The target is the UPF0225 protein HNO83_13795 from Actinomycetes.

Target sequence: MTSRCPCLSGETYDACCGPLHRGEPAPTAERLMRSRFSAFALGDAGYLLRSWHPSTRPSALELDPGLTWYRLDIEHAERGGPFDRDGVVAFTAYYKGSERGSVHEVSRFVREGRDWFYLDALTAP

Starting minibinder: QDEFEREMEELRERFAERFQRQVRLLRAKYGSSSVEAHREIQRLYEASLEEFEREVEALERRYAQQQ

Here is the predicted structure of the unmutated complex.
Amino acid sequence: MTSRCPCLSGETYDACCGPLHRGEPAPTAERLMRSRFSAFALGDAGYLLRSWHPSTRPSALELDPGLTWYRLDIEHAERGGPFDRDGVVAFTAYYKGSERGSVHEVSRFVREGRDWFYLDALTAP
Amino acid sequence: QDEFEREMEELRERFAERFQRQVRLLRAKYGSSSVEAHREIQRLYEASLEEFEREVEALERRYAQQQ
């Protein structure tokens, strides 16, 4: 598989997010964030739910098939390295549908064992 | 327990520096963006984390016994 990874890391899907989608643990919070963006772009709600921490995971997740997620900018990261227990990643994700738009979020992540999980947004409504 | 926190931070820094250095070597060996490099980096991560957690556990035991 030589398709470029949707997260725009510059790597192929099979060398970047694909293995994580297939069950390998992400080594950092940023790698998990990229894998989640790729899952949004591919419409993989199952992966989004699996990578969500059980304490904050929604009971169901509906993705909008009319949106094309086409760009992810990682703006800042605090902690979230291989040996940290938590981390914060700030990003802007871009989409298009009937109109173009973007989502900015500062997301918290936690690691349990070798698995990183998305926890929630620091600026959640 | 300022000493414990300091030793924990030093431990994290040592492991992070070593990991980053070893990742750079693997990418030079296999070329950037290769599936082989990814596989080796994943193996390195899992082994390094296992070792790190053993060191954390040992450090925790030392400070608990000083109570």

All structures and effects on binding described here are computational predictions, not measurements.

## Step 1: H38M

H38M underperforms the starting design in silico by a wide margin. On binder helix 2, H38 rests against target P19 and hydrogen bonds to target E24. With methionine, the binder has no reliable predicted placement. The likely cost is the bond to E24, which a methionine side chain cannot donate.

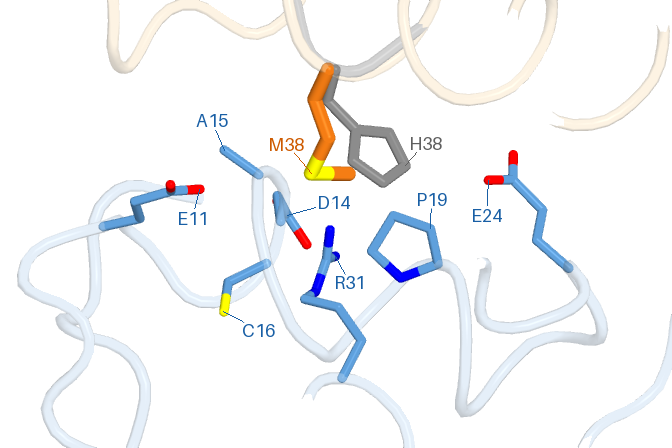
H38M overlaid on the earlier pose, with the old side chain gray, the new one orange, and target residues including P19 and E24 blue. In every panel, a dashed line is a polar contact in that particular model; the text counts only contacts that most of the models share.

## Step 2: H38R

H38R also underperforms, though less severely. Arginine keeps the contact with target P19, adds A15, and replaces the hydrogen bond to E24 with a salt bridge. These contacts look reasonable and do not explain the loss, although the site may suit a compact ring better than a long, flexible chain. H38 stays.

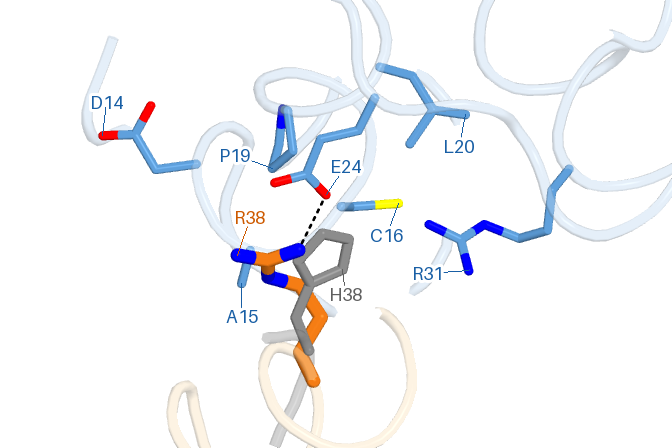
H38R among target residues including A15, P19 and E24.

## Step 3: F52I

With F52I, the design heavily underperforms the start. F52, farther along binder helix 2, lies against target F83, and the isoleucine variant yields no dependable model of the complex. Isoleucine is hydrophobic too, but its smaller, branched shape probably cannot replace a contact between aromatic rings.

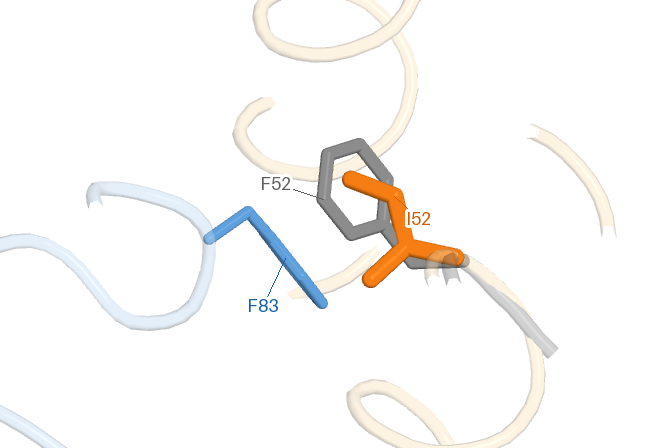
F52I superimposed on the earlier pose, beside target F83.

## Step 4: Y45F

Y45F outperforms the starting design in silico and becomes the incumbent. The tyrosine on binder helix 2 touches target P27 and P82. Phenylalanine keeps both and also reaches P25 and A26. Aromatic rings pair well with prolines, and removing the hydroxyl may let this one settle more comfortably into the nonpolar loop surface.

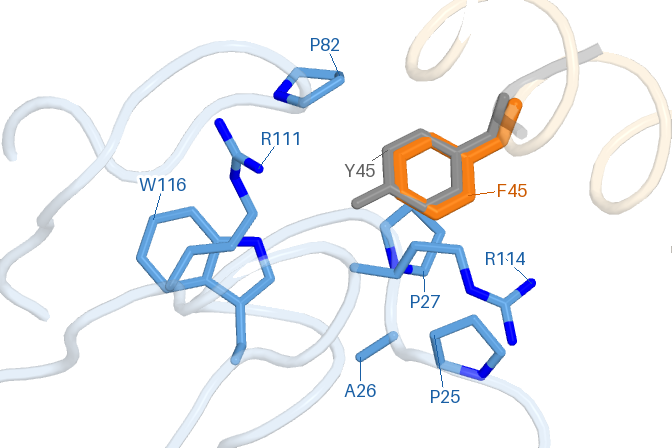
Y45F with nearby target residues, including P25, A26, P27 and P82.

## Step 5: H38R

Tried again on the Y45F background, H38R underperforms the incumbent. Here histidine contacts target A15 and P19 and hydrogen bonds to both E24 and the A15 backbone. Arginine preserves the packing and forms a salt bridge with E24, but the backbone bond disappears, as does the contact between binder V35 and target D14. A charge pair apparently does not make up for histidine's fit.

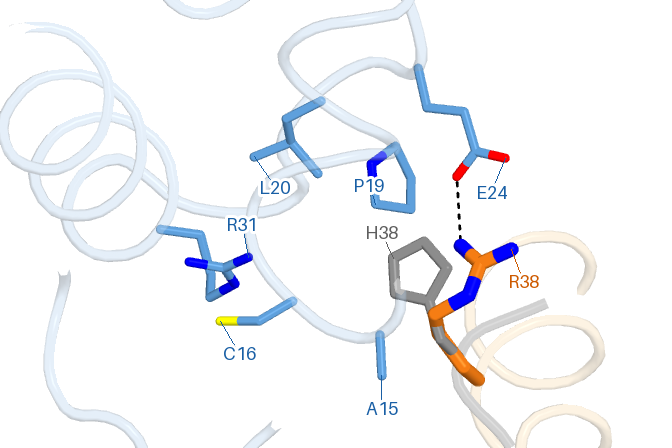
H38R in the Y45F design, near target A15, P19 and E24.

## Step 6: Q42M

The substitution Q42M underperforms and is dropped. On binder helix 2, Q42 leans on target E24 and hydrogen bonds to the backbone of P25. Methionine touches both residues but makes no such bond, which suggests that the amide contributes something packing alone does not.

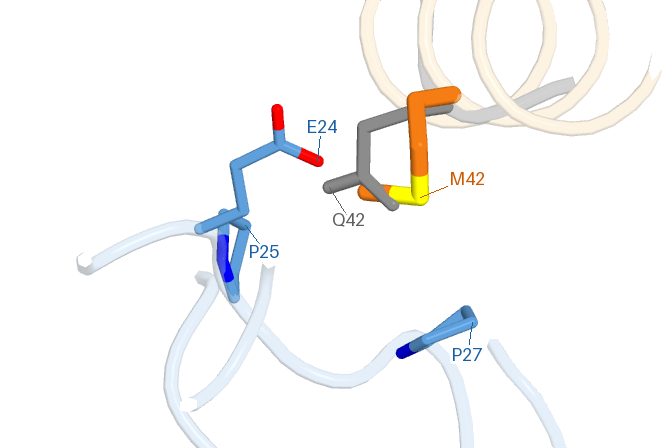
Q42M beside target E24, P25 and P27.

## Step 7: F45M

F45M underperforms the incumbent by a large margin. Methionine retains target P25 and P27 but loses A26 and P82, while binder E46 gains packing against target R114. Tyrosine and phenylalanine both span P27 and P82, so a broad ring seems necessary to join these two target loops. F45 is kept.

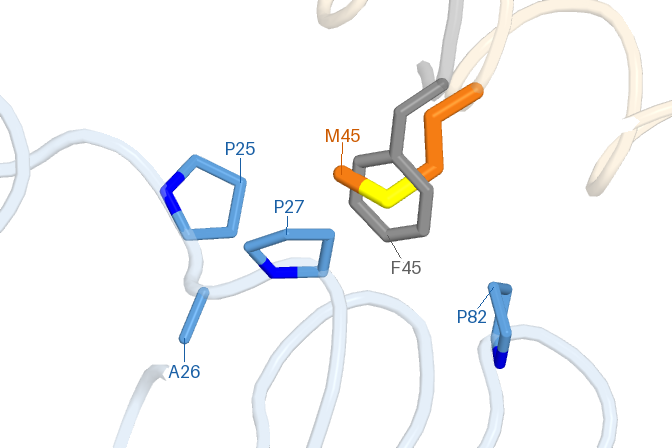
F45M facing target P25, A26, P27 and P82.

## Step 8: R12H

R12H performs on a par with the incumbent in silico. On binder helix 1, either side chain touches target F83, and histidine adds a hydrogen bond to target D84. That bond brings no evident gain, perhaps because it only replaces bonds to water. R12 stays.

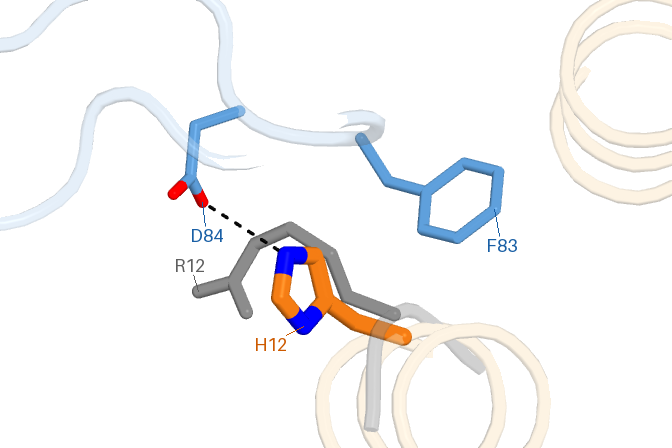
R12H next to target F83 and D84.

## Step 9: L49A

The L49A variant underperforms drastically. L49, on binder helix 2, lies against target R114, whose hydrocarbon stem offers a nonpolar surface despite the charged tip. With alanine, the prediction no longer settles on a trustworthy binding arrangement. A methyl group is presumably too short to supply this packing.

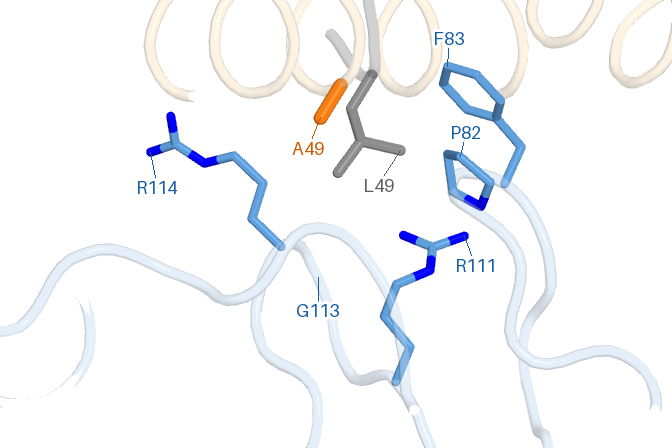
L49A with surrounding target residues, including F83, R111 and R114.

## Step 10: E46L

E46L outperforms the incumbent in silico, so Y45F+E46L carries forward. The glutamate on binder helix 2 forms a salt bridge with target R114, whereas leucine packs against that residue. Binder Q42 also trades its packing on target E24 for a hydrogen bond. An exposed salt bridge is often worth little in water, and a moderately sized nonpolar group beside binder L49 may do more by covering the arginine's stem.

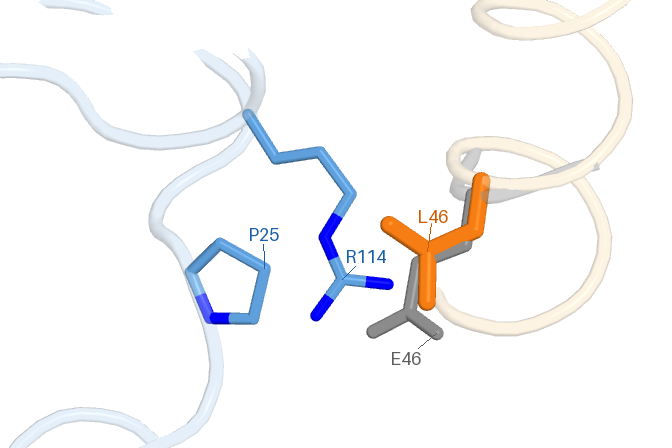
E46L with target P25 and R114.

## Step 11: E17A

E17A leaves performance essentially unchanged and is not adopted. Neither glutamate nor alanine makes a lasting target contact from this position on binder helix 1, consistent with the neutral result.

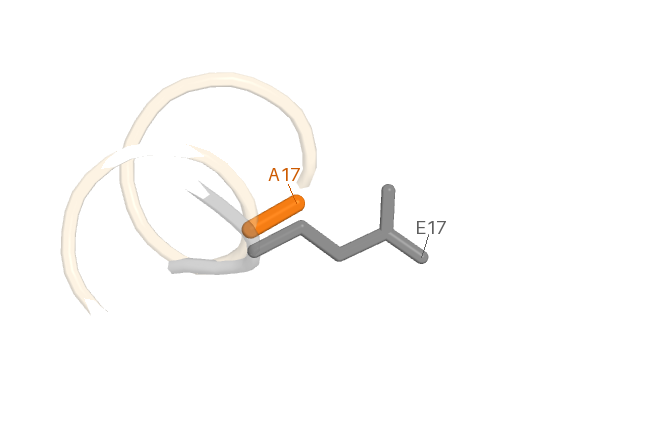
E17A on the binder, with no target residue near enough to draw.

## Step 12: A16T

A16T roughly matches the incumbent. Alanine on binder helix 1 only grazes target F83, and threonine does the same. The position seems too peripheral for this small increase in size to matter, and A16 remains.

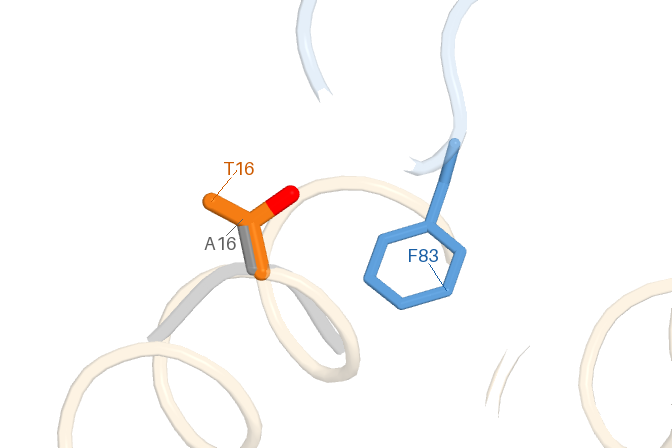
A16T near target F83.

## Step 13: S33G

With S33G, the design again runs about level with the incumbent. Serine in the binder's loop brushes target G10, E11, T12 and A15, while glycine keeps only faint contact with E11 and A15. These marginal contacts appear to contribute little. The substitution is not carried forward.

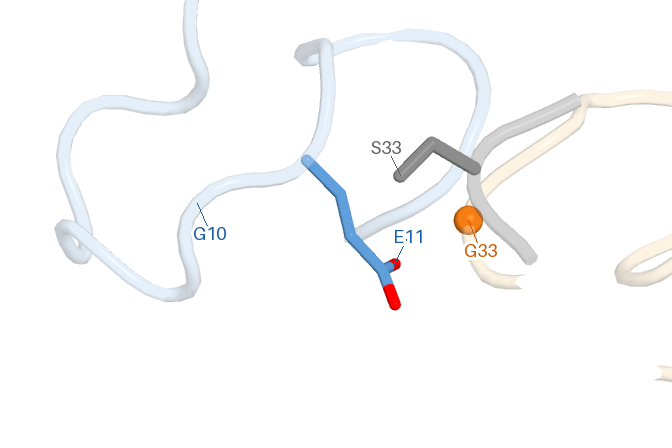
S33G near target G10 and E11.

## Step 14: L46W

L46W sharply underperforms in silico. Leucine sits against target R114, but the tryptophan variant cannot be placed on the target with confidence, so its contacts are unknown. The bulky indole may be too large for a site that accommodates glutamate and favors leucine. L46 is retained.

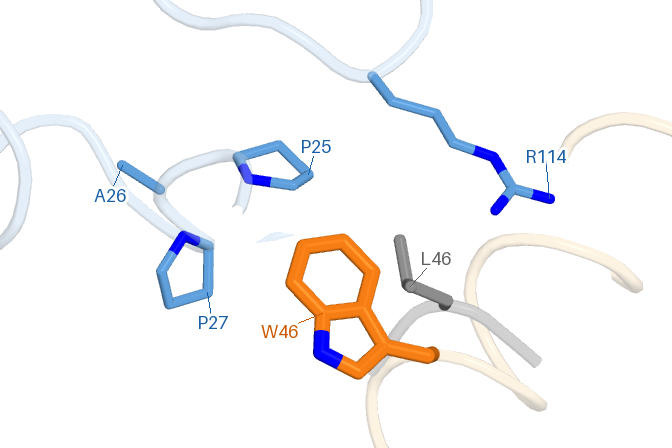
L46W with target P25, A26, P27 and R114.

## Step 15: F52W

F52W neither outperforms nor underperforms the incumbent appreciably. Tryptophan maintains the contact with target F83, and binder R12 gains a salt bridge to target D84. The position seems to have room for a larger aromatic ring without benefiting from it, and F52 stays.

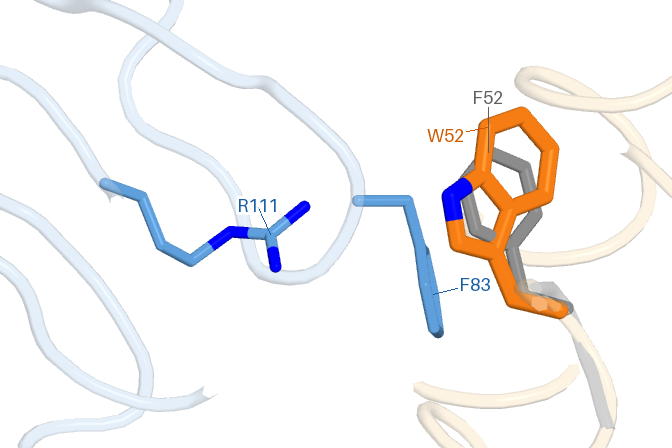
F52W alongside target F83 and R111.

## Step 16: F52V

F52V greatly underperforms the incumbent. Valine still touches target F83, binder F45 and L49 gain contact with it, and binder R12 hydrogen bonds to its backbone. The contacts alone therefore do not account for the loss. Taken with the isoleucine and tryptophan results, it suggests that position 52 needs a broad aromatic face. Beta-branched side chains may also destabilize the helix.

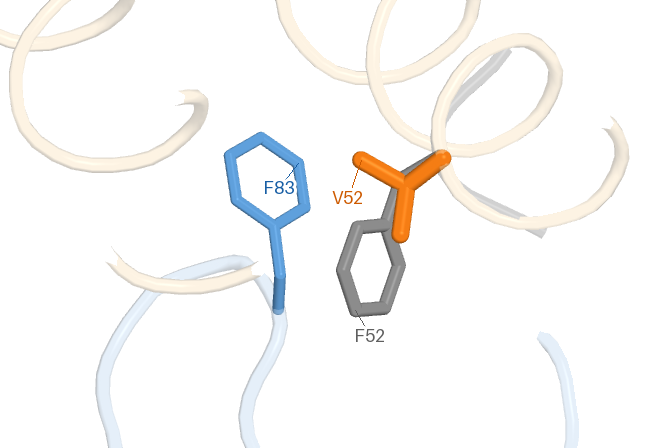
F52V against target F83.

## The resulting design

The best design is Y45F+E46L, which far outperforms the start in silico and has a confidently predicted interface.

Final sequence: QDEFEREMEELRERFAERFQRQVRLLRAKYGSSSVEAHREIQRLFLASLEEFEREVEALERRYAQQQ

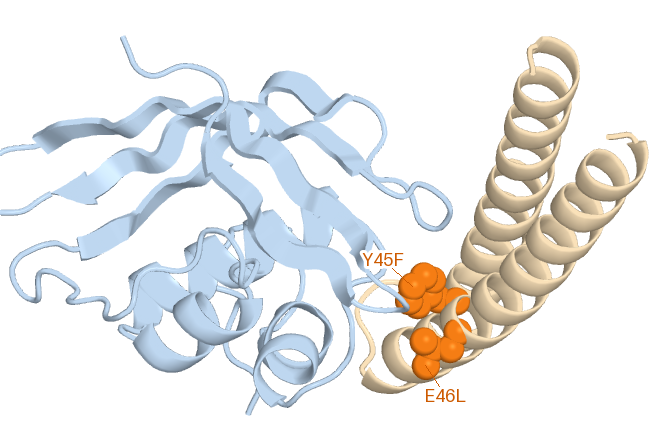
The whole final complex, with the target pale blue, the binder pale orange, and the Y45F and E46L side chains as orange spheres.

## What the target wants from a binder

The predictions favor an interface carried mainly by binder helix 2, with aromatic rings at positions 45 and 52. Position 45 spans target P27 and P82, where phenylalanine does better than tyrosine and much better than methionine. Its extra contacts with P25 and A26 do not persist in the final model, so they may not be the source of that advantage. Position 52 accepts phenylalanine or tryptophan against target F83. Beside target R114, leucine is the preferred side chain among those tried at both 46 and 49.

Around target E24 and P25, the predictions favor the hydrogen-bonding side chains H38 and Q42. Further support comes from binder F15, F19 and S48 around target F83, binder V35 on target D14 and A15, and the salt bridge from binder E53 to target R111, though no substitution tests these. The changes tried at binder positions 12, 16, 17 and 33 make little difference.

The computed results argue against methionine at 38, 42 or 45, arginine at 38, tryptophan at 46, alanine at 49, and isoleucine or valine at 52. On this surface, they favor side chains of suitable size and shape over simply adding contacts or charge pairs.